# Shaping a minibinder for ribosomal protein uL22

The target was uL22, a protein of the large ribosomal subunit, from the TACK group of archaea. The binding site spanned an exposed strand, an adjoining helix and nearby loops, including the N-terminal segment, and was rich in arginine and lysine.

Target sequence: MPSFRYSLVEADKSRSAKASLREVRISPKHAVEVARFVKGLRIPEARERLEAVVKREIPVPFRRYRKKVPHRRGVEGFDSGRYPVKTARFFLRLISQLEANAEYKGLSPDRMRITGIVVHRGRKLKRYMPRAFGRATPRFETLTHVEALAVEEAG

The starting binder, 79 residues long: EEIYVNVEVEKNEYGDYDIYIYIYYPDGSIYESFADFEGDEETVRQIIENILYNVFGDNITMEWKKEGYSYKIIVRPHQ

The predicted pose of the binder on its target:
């Protein structure tokens, strides 16, 4: 069984805080896009952006064609982005945990920047259908694990 | 039983690493991980190693083959 230990490496534990979401029912593809959306931001900025996504005020750019594709023969077809509201709400919980953990260590969340995020696509959750049910139901639920690292910036 | 892992590493314009890990089980199922991390190449390798230990536990061996910015890794569980 997979371990839920952190994969992220801390360069300086005294100025770092970590948090995770464990086995949550969110799309791992959405989680990757939201992770890119908030990586590099300070904690307050990440919260503001995620809240705006939840309110559908700004979209998250989705890399629909993230693999390199042939150059387009026009200027149309840009991905207009999406509103992964559920995933953004889970990332807000992650941000809140990150803030709490930073404060517990005596760090200032306002000066902390998210320097790493890992999204794990956990095991597929198979739900066996009892013989009493006459219909096939979706039996695959993807459980996602997300870990984040933030580092307090000097000065 | 041998388990095959492909790791694709992309360095973006800001110098950060996007790391995609695909674990191919013999039954055809795939486990995926993604990491976006600020650091150097040594840290990238350590994160990959940590992820594989988290998935398989510590009682394994890993055989690494670097192909450009990508890795192919064979994982062998011990009995």

All structures and binding outcomes described here came from computational prediction, and none was measured. Each trial edited the current lead, meaning the best design up to that point, and edits were carried forward only if they improved on it.

## The pairing strand and its neighbours

The first trial put threonine in place of Ile51, a binder helix residue that rested against the target's Ser7 and His120. Under this edit, predicted affinity held steady. Thr51 hydrogen-bonded to the target's Ser7, perhaps offsetting the lost packing.

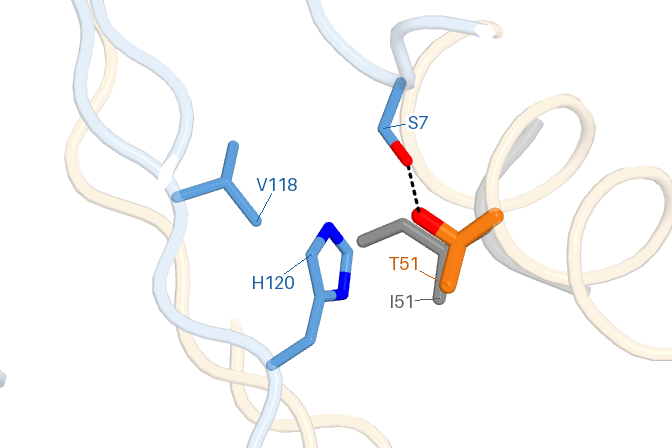
Threonine (orange) in place of Ile51 (gray), with the target's Ser7, Val118 and His120 in blue. Each close-up shows one of several predicted models, with close polar atoms joined by dashes; a bond that most other predictions lack is treated as absent in the text.

Next came proline in place of Asp18, which formed a salt bridge with the target's Arg36, together with glutamine in place of Phe37, which grazed the target's Leu8, Lys39, Thr115 and Gly116. When the pair was introduced, modelled binding was greatly weakened, and the binder could not be placed reliably. Proline lacks a backbone NH and may have disrupted its strand, but either edit could have been responsible.

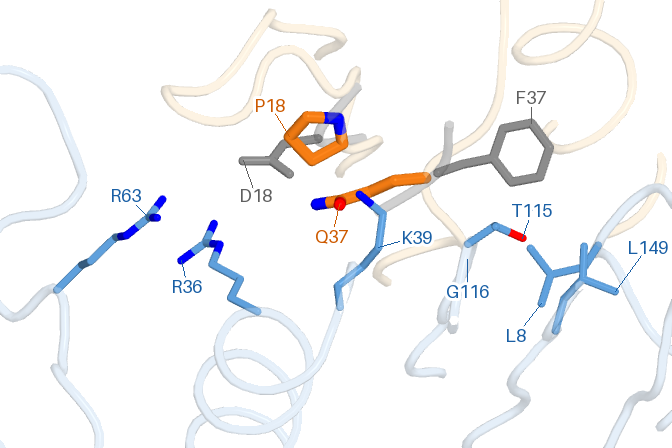
Proline in place of Asp18 and glutamine in place of Phe37, overlaid on the earlier pose, with the target's Leu8, Arg36, Lys39 and Thr115.

The third trial put phenylalanine in place of Ala35, which sat against the target's Val118 on the binder strand that paired with the target's backbone. With this edit in the binder, expected affinity fell sharply. No dependable complex emerged, possibly because the ring was too bulky to let the strands meet.

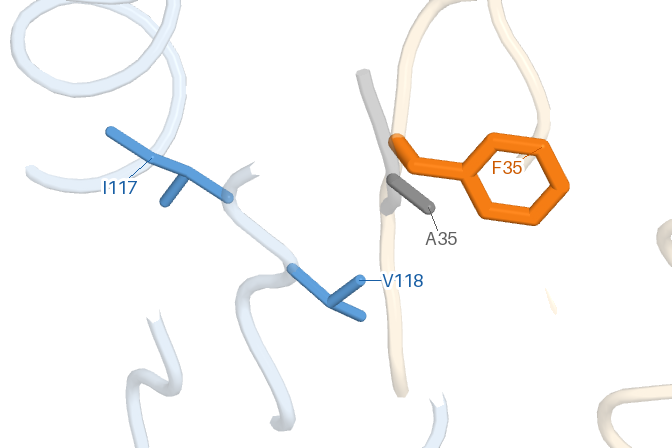
Phenylalanine in place of Ala35, with the target's Ile117 and Val118.

Leucine in place of Phe34 was then combined with asparagine in place of Ile47. Phe34 lay against the target's Val32, Arg36 and Val119, bonding to the last through its backbone, while Ile47, in the helix, brushed the target's Ser7, Leu8 and Val9. Predicted binding after these edits deteriorated severely. The binder's position became uncertain; lost aromatic packing and a polar group in a hydrophobic spot were both plausible causes.

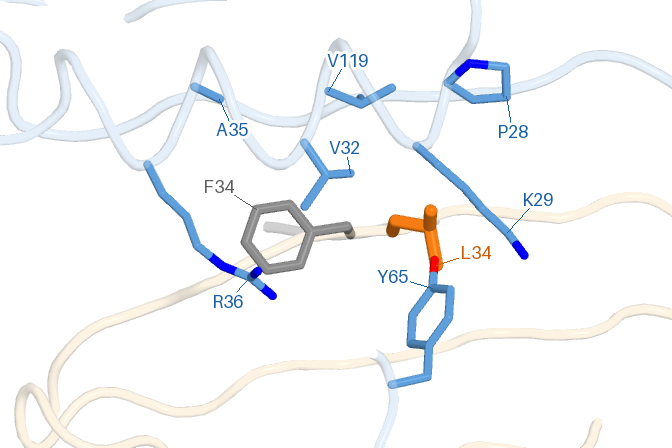
Leucine in place of Phe34, with the target's Val32, Arg36 and Val119.

The fifth trial put glutamate in place of Asp18, the second-strand partner of the target's Arg36. The prediction was a large gain in binding, and this variant replaced the starting design as the current lead. Glu18 kept the salt bridge, and the binder's Ser29 gained contact with the target's Arg123. An extra methylene may have positioned the charge more comfortably, though the contacts did not explain so large an effect.

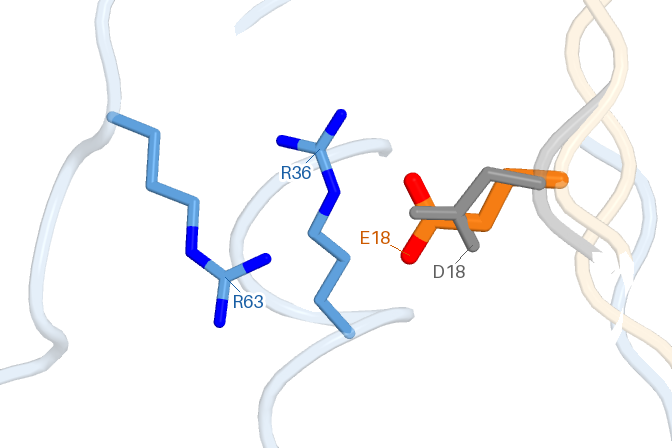
Glutamate in place of Asp18, with the target's Arg36 and Arg63.

Back on the pairing strand, threonine went in place of Ser33, which hydrogen-bonded to the target's His120. Under this edit, computed affinity stayed level. Thr33 leaned on that histidine instead of bonding to it, apparently an even exchange, although the binder's Ile30 lost contact with the target's Lys126.

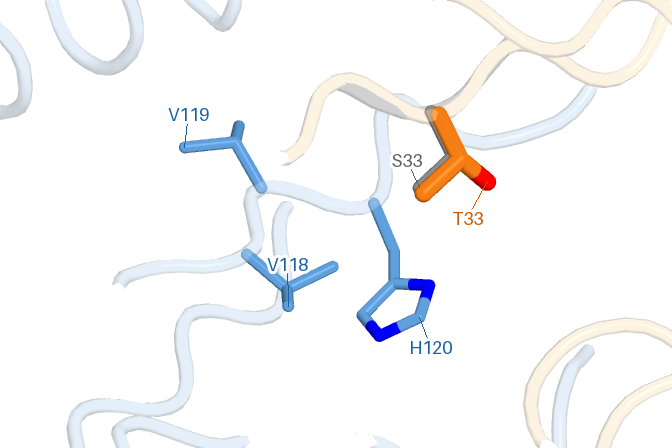
Threonine in place of Ser33, with the target's Val118, Val119 and His120.

## The rim of the interface

The seventh trial put histidine in place of Asn54, a helix residue with hydrogen bonds to the target's Ser3, Arg5 and Ser7. When it entered the current lead, predicted binding was essentially unchanged. His54 kept a bond to the backbone of the target's Arg5 and settled against its Phe4 and His120. That packing may have balanced the lost bonds, including one between the binder's Gly28 and the target's Lys126.

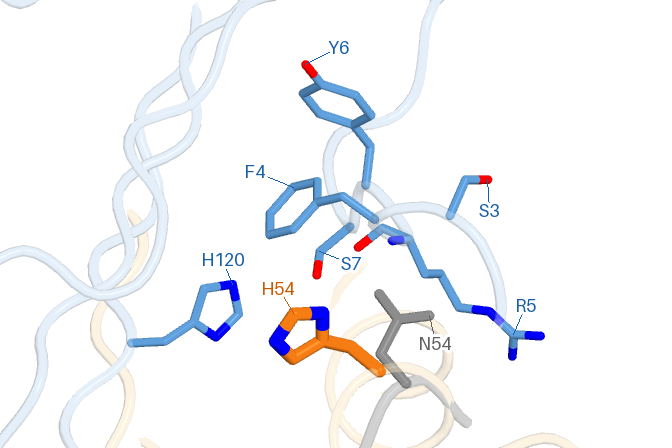
Histidine in place of Asn54, with the target's Phe4, Arg5, Ser7 and His120.

Asparagine then went in place of Asp27, a loop residue salt-bridged to the target's Arg123. With this edit in the binder, expected affinity held. Asn27 made no lasting contact, and the binder's Tyr25, Gly28 and Ser29 each lost an interaction, while its Tyr20 met the target's Arg66. This loop's contacts seemed dispensable.

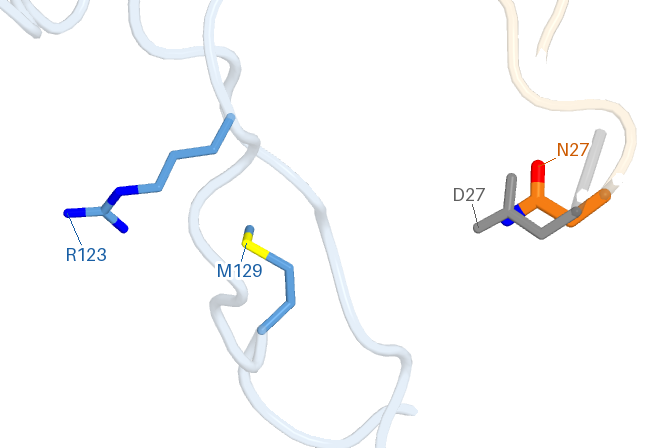
Asparagine in place of Asp27, with the target's Arg123 and Met129.

## The sheet face and the target's basic patches

The ninth trial combined tyrosine in place of Glu8, a first-strand residue with no persistent target contact, and isoleucine in place of Asp36. That aspartate formed a salt bridge with the target's Lys39 and a backbone hydrogen bond with its Ile117. Modelled binding after these edits improved, and both joined the current lead.

Ile36 kept the backbone bond and lay against the target's Arg36 and Lys39, while Tyr8 only grazed the target's Pro70. Arginine and lysine have long carbon stems that can suit a hydrophobic neighbour, which may explain the gain, but neither edit was tested alone.

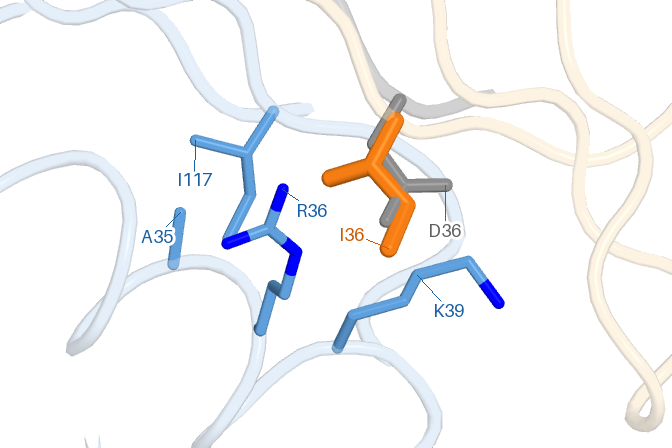
Isoleucine in place of Asp36, with the target's Ala35, Arg36, Lys39 and Ile117.

Methionine followed in place of the new Tyr8, beside the target's Pro70. The prediction was no real change in binding, so tyrosine stayed. Met8 reached the target's Arg72, and the binder's Tyr53 lost its backbone bond to the target's Arg5. An aromatic ring was apparently not essential here.

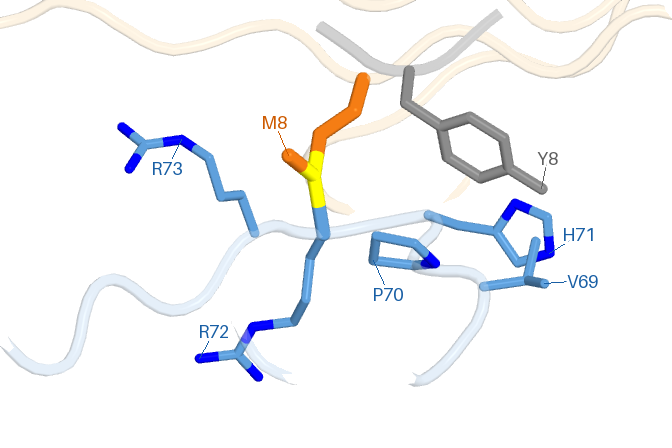
Methionine in place of Tyr8, with the target's Pro70, His71 and Arg72.

The eleventh trial put glutamine in place of Asp58, a loop residue salt-bridged to the target's Arg5. Under this edit, predicted affinity held steady. Gln58 scarcely reached the arginine, and the binder's Tyr53 lost its bond to it. Salt bridges exposed to water often contribute little, as may have been the case here.

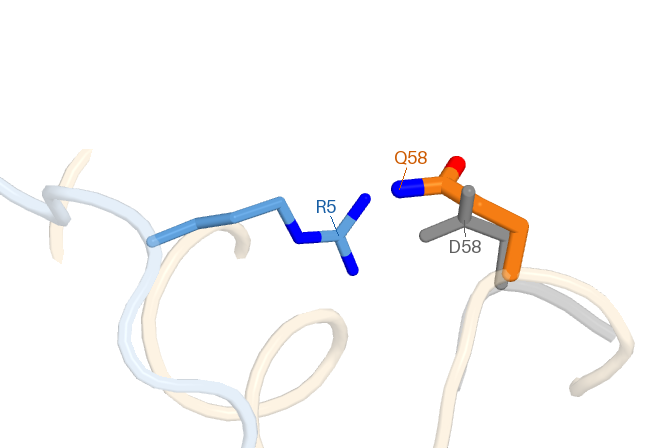
Glutamine in place of Asp58, with the target's Arg5.

## The two ends of the pairing strand

Tyrosine went in place of Phe37, which lightly touched the target's Leu8, Lys39, Thr115 and Gly116. When it was introduced, computed binding was weakened, and phenylalanine stayed. Tyr37 also made only glancing contacts. Some packing appeared elsewhere, but the binder's Tyr53 and Asn54 each lost a hydrogen bond to the target's Arg5. The added hydroxyl may have fitted poorly near the target's nonpolar Leu8 and Val9.

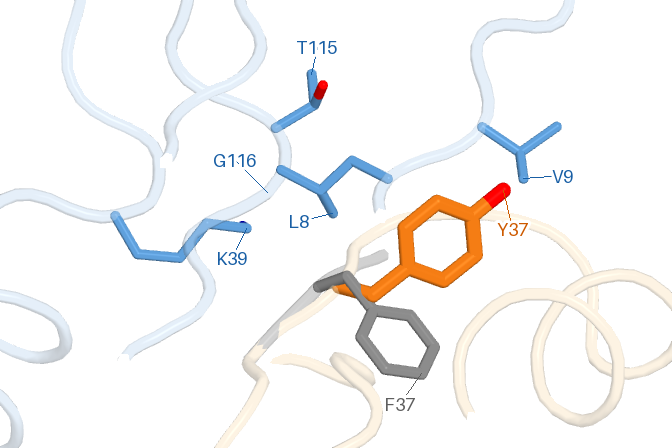
Tyrosine in place of Phe37, with the target's Leu8, Val9, Thr115 and Gly116.

At the strand's other end, glutamate went in place of Tyr31, which rested on the target's Met1, Gly122 and Arg123. With this edit in the binder, predicted affinity rose, and it joined the current lead. Glu31 lay against the target's His120, Gly122 and Arg123 and hydrogen-bonded to the histidine, as did the backbone of the binder's Glu32. These bonds, plus negative charge in a basic neighbourhood, probably helped.

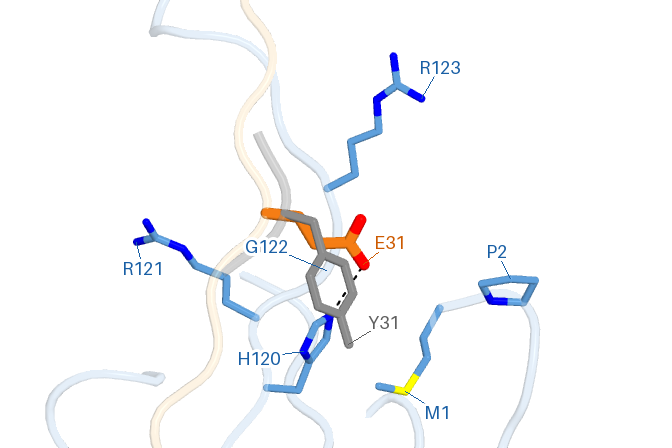
Glutamate in place of Tyr31, with the target's His120, Gly122 and Arg123.

## The binder's helix and second strand

The fourteenth trial put valine in place of Ile47, which by then sat against the target's Leu8. Modelled binding afterwards remained comparable. Val47 only skimmed the target's Ser7 and Val9, but the binder's Phe37 and Thr43 met the target's Leu8 and Val9 respectively, perhaps compensating.

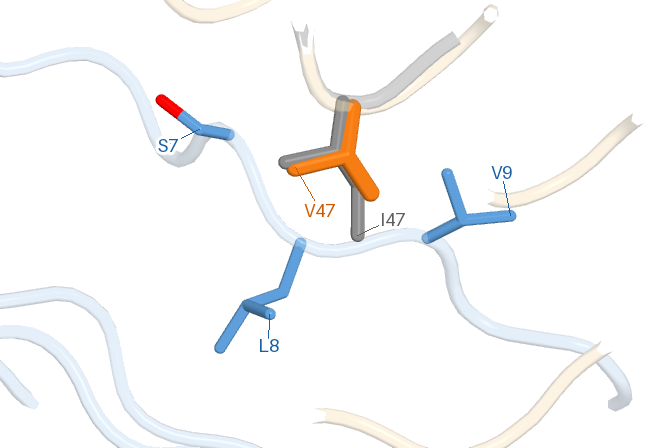
Valine in place of Ile47, with the target's Ser7, Leu8 and Val9.

Aspartate then went in place of Tyr20, a second-strand residue hydrogen-bonded to the target's Arg36 and Tyr65. The prediction was no appreciable effect on binding. Asp20 merely brushed the target's Lys67, and the binder's Tyr8 lost contact with the target's His71. Either the lost interactions mattered little or the added charge made up for them.

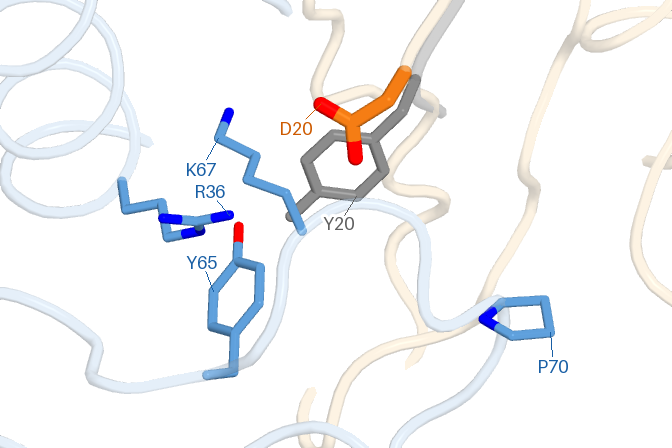
Aspartate in place of Tyr20, with the target's Arg36, Tyr65 and Lys67.

In the helix, valine went in place of Gln46, which grazed the target's Val9. Under this edit, expected affinity stayed level, and the current lead was retained. The two valines packed together, but the contact was presumably too small to matter.

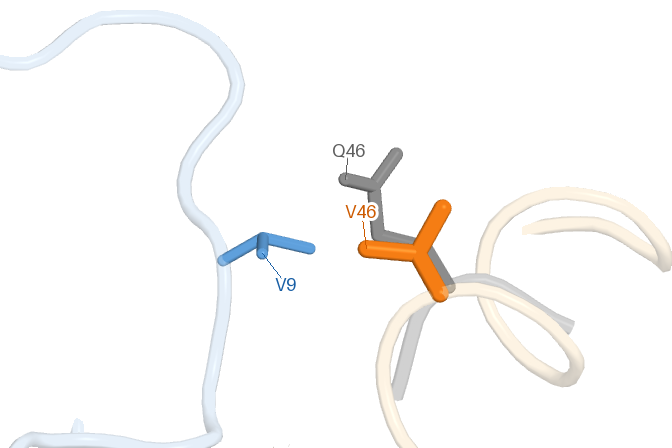
Valine in place of Gln46, with the target's Val9.

## The interface as a whole

The best design carried tyrosine in place of Glu8, glutamate in place of Asp18, glutamate in place of Tyr31 and isoleucine in place of Asp36. Its predicted binding was far better than that of the start, with a confidently modelled interface.

Its sequence: EEIYVNVYVEKNEYGDYEIYIYIYYPDGSIEESFAIFEGDEETVRQIIENILYNVFGDNITMEWKKEGYSYKIIVRPHQ

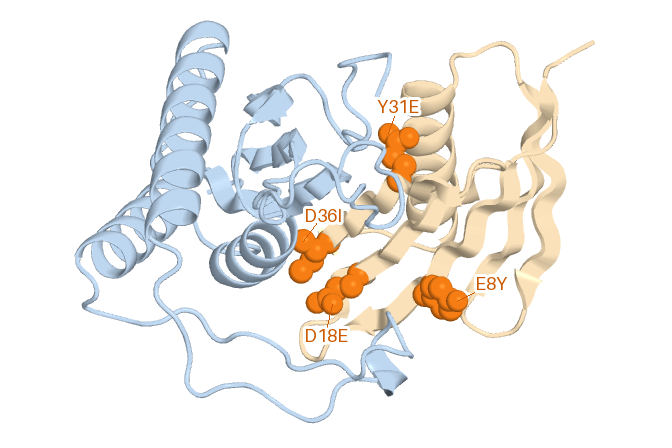
The final complex, with the target pale blue, the binder pale orange and the side chains that differ from the start as orange spheres.

The predictions favored a binder that paired its backbone with the target's exposed strand, centred on binder positions 32, 34 and 36, and surrounded that seam with well-placed acids. Glutamate at position 18 gave the largest predicted gain and, in the best design, bridged to the target's Arg36 and Arg63. Glutamate at 31 engaged the target's His120. Acid was not needed everywhere, however: isoleucine at 36, against the target's Arg36 and Lys39, did well alongside tyrosine or methionine at 8.

The predictions also favored keeping position 35 small and retaining phenylalanine over tyrosine at 37. Proline at 18 with glutamine at 37, and leucine at 34 with asparagine at 47, were combinations to avoid, though blame within each pair remained unresolved. Binder positions 20, 27, 33, 46, 51, 54 and 58 tolerated the substitutions tried, as did 47 with valine, so a contact made or lost there was a poor guide to predicted affinity.